# Design review: a nanobody against GrpE

Target, the protein GrpE from Hyphomicrobiales: MTDKDGQKEFSEAADNAGSKPGEPRVSKPYIMPDDPEETPSEALVKEAADAKDKMLRTLAEMENLRKRTQREVADARAYGIAGFARDILEIADNLQRALDAVPAEDRATADAGLTALIEGVELTERSLHRSLEKNGVKKFDPMGEKFDPNVHQAMYEVPDNSVAPGTVVQVIQTGYMIGERMLRPALVGVSKNEPKSAS

Starting nanobody (VHH): QVQLVESGGGLVQAGGSLRLSCAASGFTVNYNVMGWYRQAPGKQRELVAAISTIGLIVYADFVKGRFTISRGNAKNTVYLQMNSLSVEDTAVYYCATWGVFGDDEYNKQYWGQGTQVTVSS

Predicted starting complex, target first:
């Protein structure tokens, strides 16, 4: 039997159906000894609500585990190739060096055989970078940027008062990222103010 | 295993010349960043010259055209030709490289033992 007599003290919180005279008889006065004022039927309702709350918390925990597991798998896929990609970067540098071994003016006078070789190496270099980018590996050149010790390594400092101190003014080796992680730092020369020696 | 061995240092009169050599093993100098550094007594180690994997060459300002870095392909060696030496060039000269192909650690630096250059007035 639903009872509405809770209306005076629970008017803002007690929108639940109450018991009425003629309510179903429980076969057992008390199923669990909670609150002495609780009927057996009210104890069962509270226990069912507690079980439902526990179930909902468990489902939320399972969903959080699924999301965490999905993120961990995605990270393993994105970064699992980092060691291999790192070894490939030296090949990328060597392709660039091969191309830079023939200045543009010498290319204009190259015979057909040398021209074909240069074009083949250029195609290979572009294909390599395309494959690296497909796998999240991107080259960066920090010329003119502020020195960032997280992704740059300073080889030396250059007196240069024309720029803010701590600016990258020379790039000796370009860097690479894999996703948001550093795969290889850039090797750089960093500006410093030349102090006045009139001390 | 990567090894760098400098040679060619010694005593020279001001205005004289020396040629330093850095013999490398365990990698190919032509395909690595190579650098010459020096450290005078009581001073910090400083770059003298560097040559990049793509052949870009940089010199410290104090070089002022007196020194030349180069590579010897047949000998797997990096050279520093030093001309018009002065007393201020007296230092231990070191050869260095970074990021050798096949190395597991980025930025791993390899240094030689150094060669003493002494310029007398």
């Amino acid at each position: 039997m639903t009872d509405k007599d809770g209306q005076k003290e629970f008017s803002e919180a007690a929108d639940n159906a109450g018991s009425k005279p003629g309510e179903p008889r429980v076969s057992k006065p008390y199923i669990m000894p909670d609150d002495p004022e609780e009927t057996p039927s009210e104890a069962l309702v509270k226990e069912a609500a507690d079980a439902k709350d526990k179930m909902l918390r468990t489902l939320a925990e399972m969903e959080n585990l699924r999301k965490r597991t999905q993120r961990e798998v995605a990270d393993a896929r994105a970064y699992g190739i980092a060691g291999f990609a790192r070894d490939i970067l030296e090949i990328a540098d060597n392709l660039q060096r091969a191309l830079d071994a023939v200045p543009a003016e010498d290319r204009a006078t190259a015979d057909a055989g040398l021209t074909a070789l240069i074009e083949g190496v250029e195609l290979t270099e572009r294909s390599l970078h395309r494959s690296l980018e497909k796998n999240g590996v991107k080259k960066f050149d920090p010329m003119g940027e502020k020195f960032d010790p997280n992704v740059h390594q300073a080889m030396y400092e250059v007196p240069d008062n024309s720029v803010a101190p701590g600016t990258v003014v020379q790039v000796i080796q370009t860097g690479y990222m894999i996703g948001e992680r550093m795969l290889r730092p850039a090797l750089v020369g960093v500006s410093k103010n030349e102090p006045k020696s009139a001390s | 295993q990567v090894q760098l061995v400098e040679s060619g240092g010694g005593l020279v009169q001001a205005g004289g010349s020396l040629r330093l050599s850095c013999a490398a093993s365990g990698f190919t100098v032509n395909y690595n960043v190579m650098g010459w550094y020096r450290q005078a007594p009581g001073k910090q180690r400083e770059l003298v010259a560097a040559i990049s994997t793509i052949g870009l060459i940089v010199y410290a300002d104090f070089v002022k055209g007196r020194f030349t870095i180069s590579r010897g392909n047949a000998k797997n060696t990096v050279y520093l030709q030093m001309n018009s030496l002065s007393v201020e060039d007296t230092a231990v000269y070191y050869c260095a490289t970074w990021g050798v192909f096949g190395d597991d650690e980025y930025n791993k630096q390899y240094w030689g033992q150094g060669t003493q250059v002494t310029v007398s007035s």

The site on the target has two parts. Its helices present a polar, largely charged surface of R86, E90, D93, N94, Q96 and R97. Its strands and loops offer the more hydrophobic M155, Y156, V171, I172, P185 and L187, along with Q153, Q170, Q173 and R184.

All structures and binding outcomes here are computed predictions, and none comes from an assay. Residues are numbered sequentially along each chain, not by an antibody scheme. Every mutation is in the binder, and each mutant is compared with the parent sequence, the best design up to that point.

## 1. V58I

Binder V58, in CDR2, rests against target Y156, Q170 and I172. Carrying V58I, the binder is predicted to be severely impaired in binding relative to the parent sequence. The mutant cannot be placed reliably on the target. Isoleucine adds just one carbon, which suggests a close fit that is sensitive to side-chain shape.

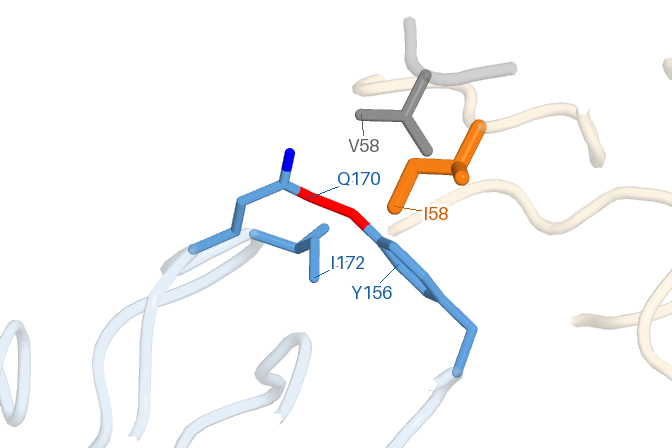
V58I with target Y156, Q170 and I172, showing the old side chain in gray, the new one in orange and target residues in blue. Only one of the repeated predictions is pictured each time, with dashes for its possible hydrogen bonds; some don't hold up in repeat predictions, and the text doesn't count them.

## 2. G55N

Binder G55, in CDR2, makes no consistent contact with the target. Incorporating G55N is expected to boost affinity, and this mutant becomes the parent sequence.

The asparagine lies against target R97 and hydrogen bonds to it. Binder N30 also gains a hydrogen bond to that arginine, while binder W98 loses contact with target L187. An amide oxygen is a good acceptor for a guanidinium group, so the gain probably comes from fuller engagement of the arginine.

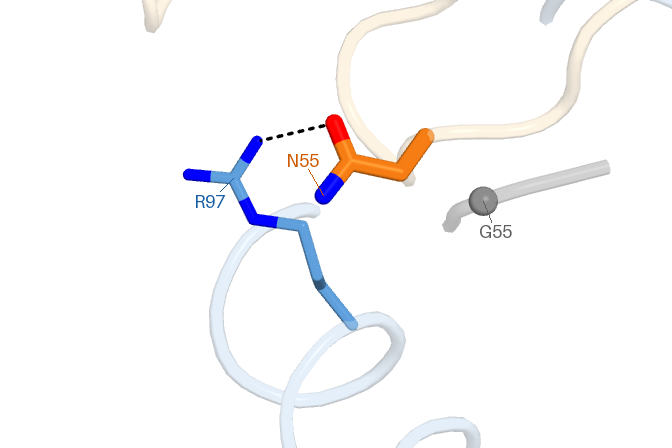
G55N with target R97.

## 3. N55Q

Binder N55 holds target R97 through packing and a hydrogen bond. What N55Q does to predicted binding is weaken it greatly. No dependable bound structure emerges. Glutamine carries the same amide one carbon farther out, so the position appears to depend on reach as well as chemistry.

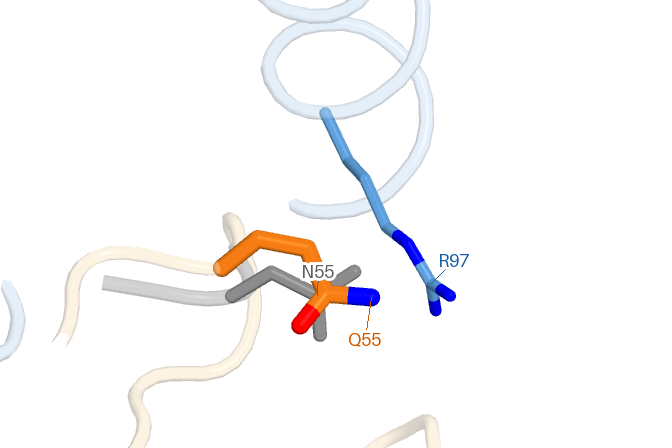
N55Q with target R97.

## 4. N30W

Binder N30, in CDR1, hydrogen bonds to target R97. What N30W produces is essentially unaltered binding in the prediction, and the parent sequence keeps its asparagine.

The tryptophan lies against target R97 and hydrogen bonds to it through the binder's backbone, and binder W98 regains target L187. Aromatic rings pair well with arginine, so the new packing may make up for the missing amide.

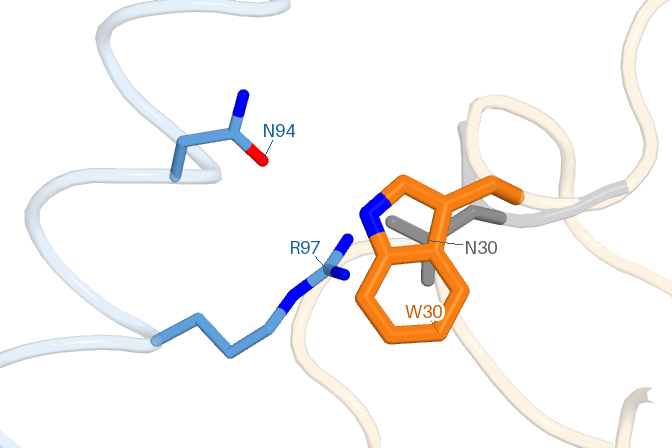
N30W with target N94 and R97.

## 5. V58K

Binder V58 sits among target Y156, Q170 and I172. Where V58K is made, the computed affinity drops, so valine stays.

Lysine keeps target Y156 and I172 but loses Q170. Elsewhere, binder T53 gains hydrogen bonds to target Q173 and binder F101 meets target R86, while binder N30 loses its hydrogen bond to target R97. A long, charged side chain probably fits this partly hydrophobic patch poorly and shifts the interface. Its flexibility may explain why it costs less than the branched isoleucine.

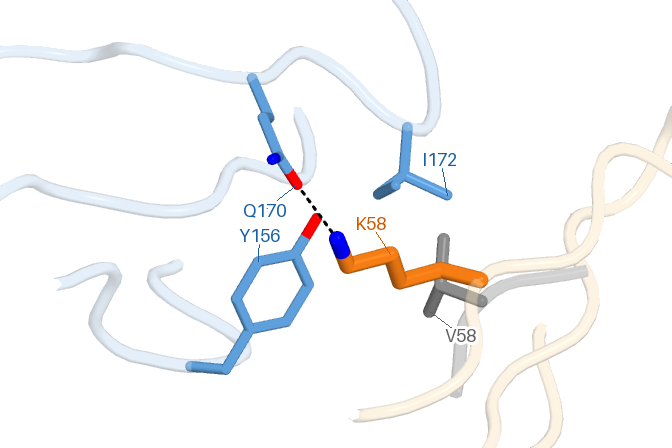
V58K with target Y156, Q170 and I172.

## 6. F101Y

In the parent sequence, binder F101 of CDR3 touches target E90. The predicted binding verdict on F101Y is steady, and the mutation is not carried forward. Tyrosine contacts target D87 instead. The ring exchanges one acidic neighbor for another, and the added hydroxyl seems to find no useful partner.

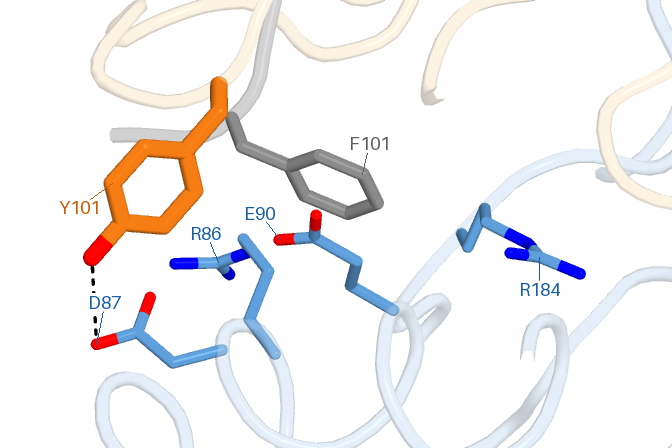
F101Y with target R86, D87, E90 and R184.

## 7. N55Y/W98T

Binder N55 hydrogen bonds to target R97, and binder W98, in CDR3, lies over target Q153 and M155. Carrying N55Y/W98T, the binder is modelled as binding far more weakly than the parent sequence.

Its position on the target is too uncertain to assign contacts. Tyrosine replaces a short amide with a bulky ring, and threonine removes most of a broad hydrophobic surface. Either could be responsible, and this mutant does not separate them.

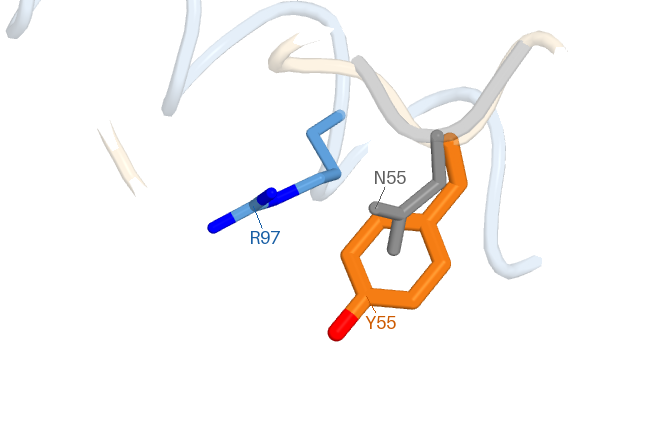
N55Y with target R97, the mutant laid onto the pose of the parent sequence.

## 8. S52T/N107D

Binder S52, in CDR2, touches target I172, and the backbone of binder N107, in CDR3, hydrogen bonds to target Q153. Incorporating S52T/N107D is predicted to reduce affinity sharply.

There is no trustworthy complex to inspect. The extra methyl of threonine may crowd target I172, or the new negative charge may be poorly accommodated near target Q153. The loss cannot be assigned to either mutation alone.

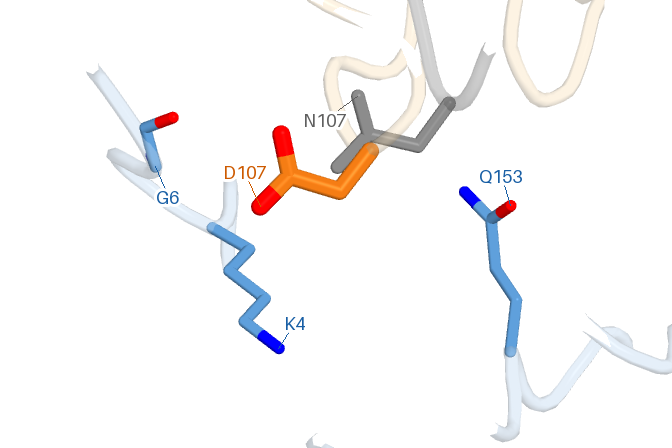
N107D with target K4, G6 and Q153.

## 9. S52E

The small side chain of binder S52 sits against target I172. What S52E does to computed binding is weaken it drastically. The prediction settles on no clear binding mode. Glutamate puts both bulk and charge beside a hydrophobic residue, where it probably lacks room and would be costly to strip of water.

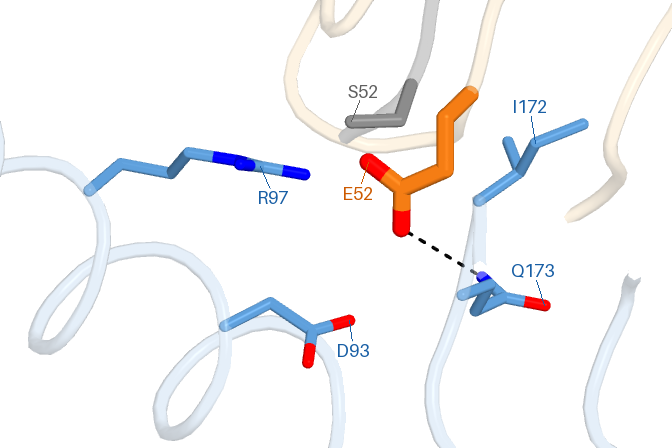
S52E with target D93, R97, I172 and Q173.

## 10. Y106Q

Binder Y106, in CDR3, spans target R86, L183 and P185. Y106Q produces about the same predicted binding, and the parent sequence is retained.

Glutamine keeps only the contact with target R86, while binder W98 picks up target L187. Either the ring contributes little despite its contacts, or the tryptophan compensates for its loss.

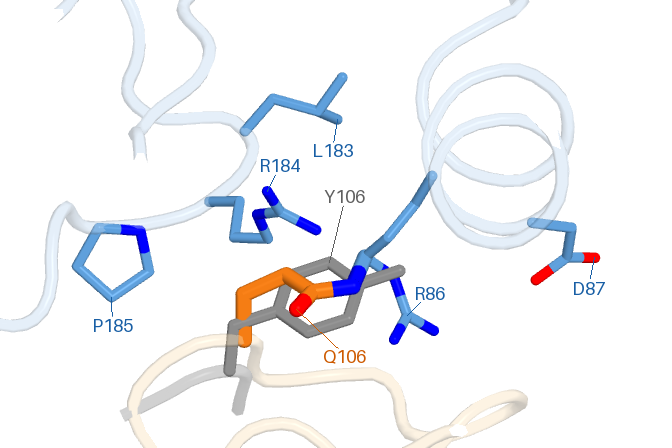
Y106Q with target R86, D87, L183, R184 and P185.

## 11. T53W

Binder T53, in CDR2, nestles against target D93 and hydrogen bonds to it, while its backbone bonds to target R97. Where T53W is made, the expected affinity falls steeply.

The mutant has no well-defined placement on the target. Tryptophan removes a hydroxyl well suited to a carboxylate, and its large ring probably keeps the loop from approaching the helix.

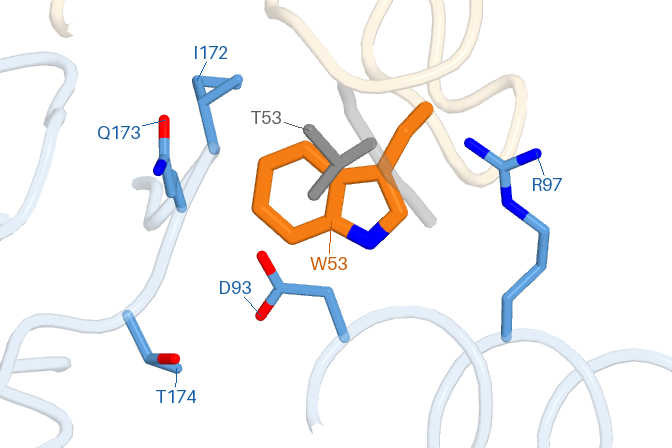
T53W with target D93, R97, I172, Q173 and T174.

## 12. T28N

Binder T28, in CDR1, has no lasting contact with the target. The verdict on T28N is worsened binding in the prediction, so threonine stays.

Asparagine does not engage the target either. However, binder N30 loses its hydrogen bond to target R97, while binder W98 gains target L187. Direct contacts do not explain the result, though a change in the shape of CDR1 could.

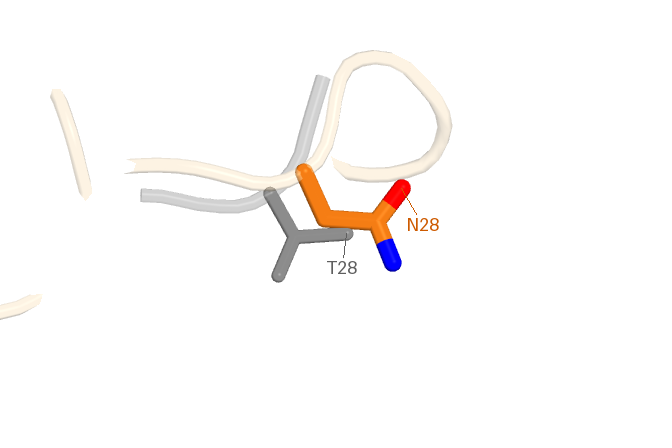
T28N, with no target residue near enough to be drawn.

## 13. Y31H/I54T

In the parent sequence, binder Y31 of CDR1 leans on target E90, and binder I54 of CDR2 touches target D93, Q96 and R97. Carrying Y31H/I54T, the binder is improved in predicted binding, and both mutations enter the parent sequence.

Histidine stays against target E90 and adds a hydrogen bond to it. Threonine retains target D93 and Q96, and binder W98 regains target L187. An imidazole can donate to a carboxylate, and a small polar residue plausibly suits this charged helix better than isoleucine. Neither mutation is tested alone, so the credit belongs to the pair.

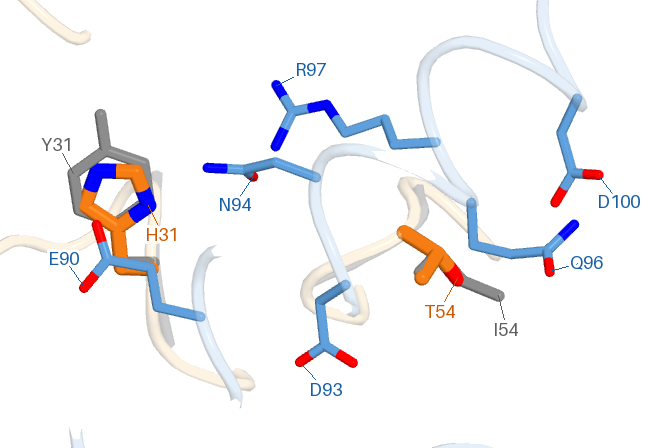
Y31H/I54T with target E90, D93, N94, Q96, R97 and D100.

## 14. T54W

Binder T54 contacts target D93 and Q96. Incorporating T54W is expected to reduce affinity greatly, and the mutation is not kept.

Tryptophan touches target D93 and R97 but no longer Q96, and binder N55 loses its packing against target R97. The large ring seems to compete with its neighbor for the arginine, disturbing a favorable arrangement.

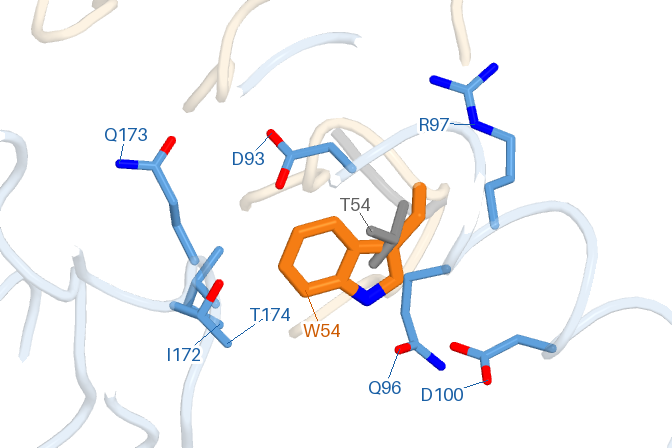
T54W with target D93, Q96, R97, D100, I172, Q173 and T174.

## 15. N107F

Binder N107 meets target Q153 through a hydrogen bond from its own backbone. What N107F does to predicted binding is strengthen it, and the mutation is carried forward.

Phenylalanine gives up that bond and settles onto target P185 and L187. Binder V100 now touches target R86, while binder Y106 loses that contact. Covering nonpolar proline and leucine surface with an aromatic ring likely outweighs the lost hydrogen bond.

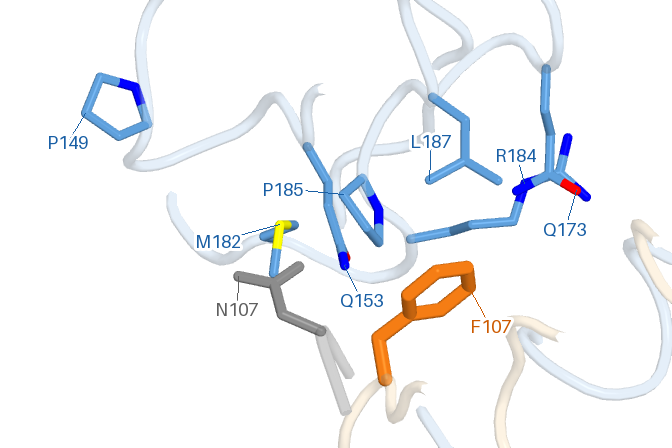
N107F with target P149, Q153, Q173, M182, R184, P185 and L187.

## The best design

The best design of the series carries Y31H/I54T/G55N/N107F. It is predicted to bind far better than the starting nanobody, and its interface is modelled with confidence.

Its sequence: QVQLVESGGGLVQAGGSLRLSCAASGFTVNHNVMGWYRQAPGKQRELVAAISTTNLIVYADFVKGRFTISRGNAKNTVYLQMNSLSVEDTAVYYCATWGVFGDDEYFKQYWGQGTQVTVSS

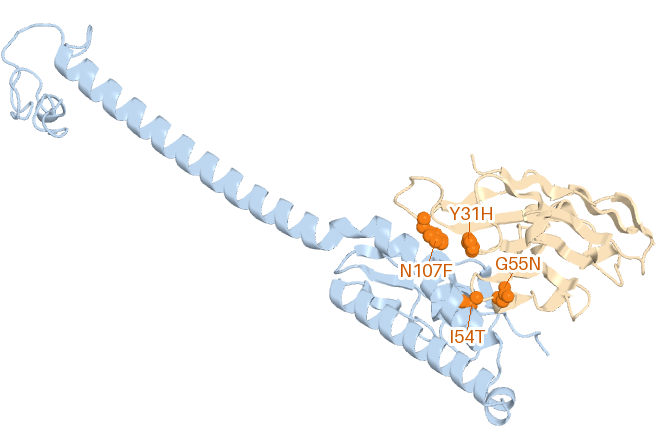
The whole final complex, with the target in pale blue, the binder in pale orange and the side chains that differ from the start as orange spheres.

## What this target wants from a binder

Against the target's helical surface, the predictions favor compact polar side chains. Binder H31 hydrogen bonds to target E90, binder T53 to target D93, and binder N30 to target R97. Binder T54 and N55 also lie against that arginine, and asparagine outperforms both glycine and glutamine at position 55.

Against the strands and loops, the predictions favor closely fitted, mostly hydrophobic packing. Binder V33 and W98 cover target M155 and L187, and binder F107 covers target P185 and L187. Binder L47 and V58 meet target Y156, binder S52 and L56 meet target I172, and binder Y37 hydrogen bonds to the backbone of target M155. The roles of binder V33, Y37, L47 and L56 rest on modelled contacts alone, and W98 is never mutated by itself.

The main thing the predictions disfavor is oversized side chains in CDR2: glutamate at 52, tryptophan at 53 or 54, glutamine at 55, and isoleucine or lysine at 58. They also prefer threonine to asparagine at binder position 28, although it lies outside the contact surface. Binder positions 30, 101 and 106 each tolerate the one substitution tried, with no clear change in predicted affinity.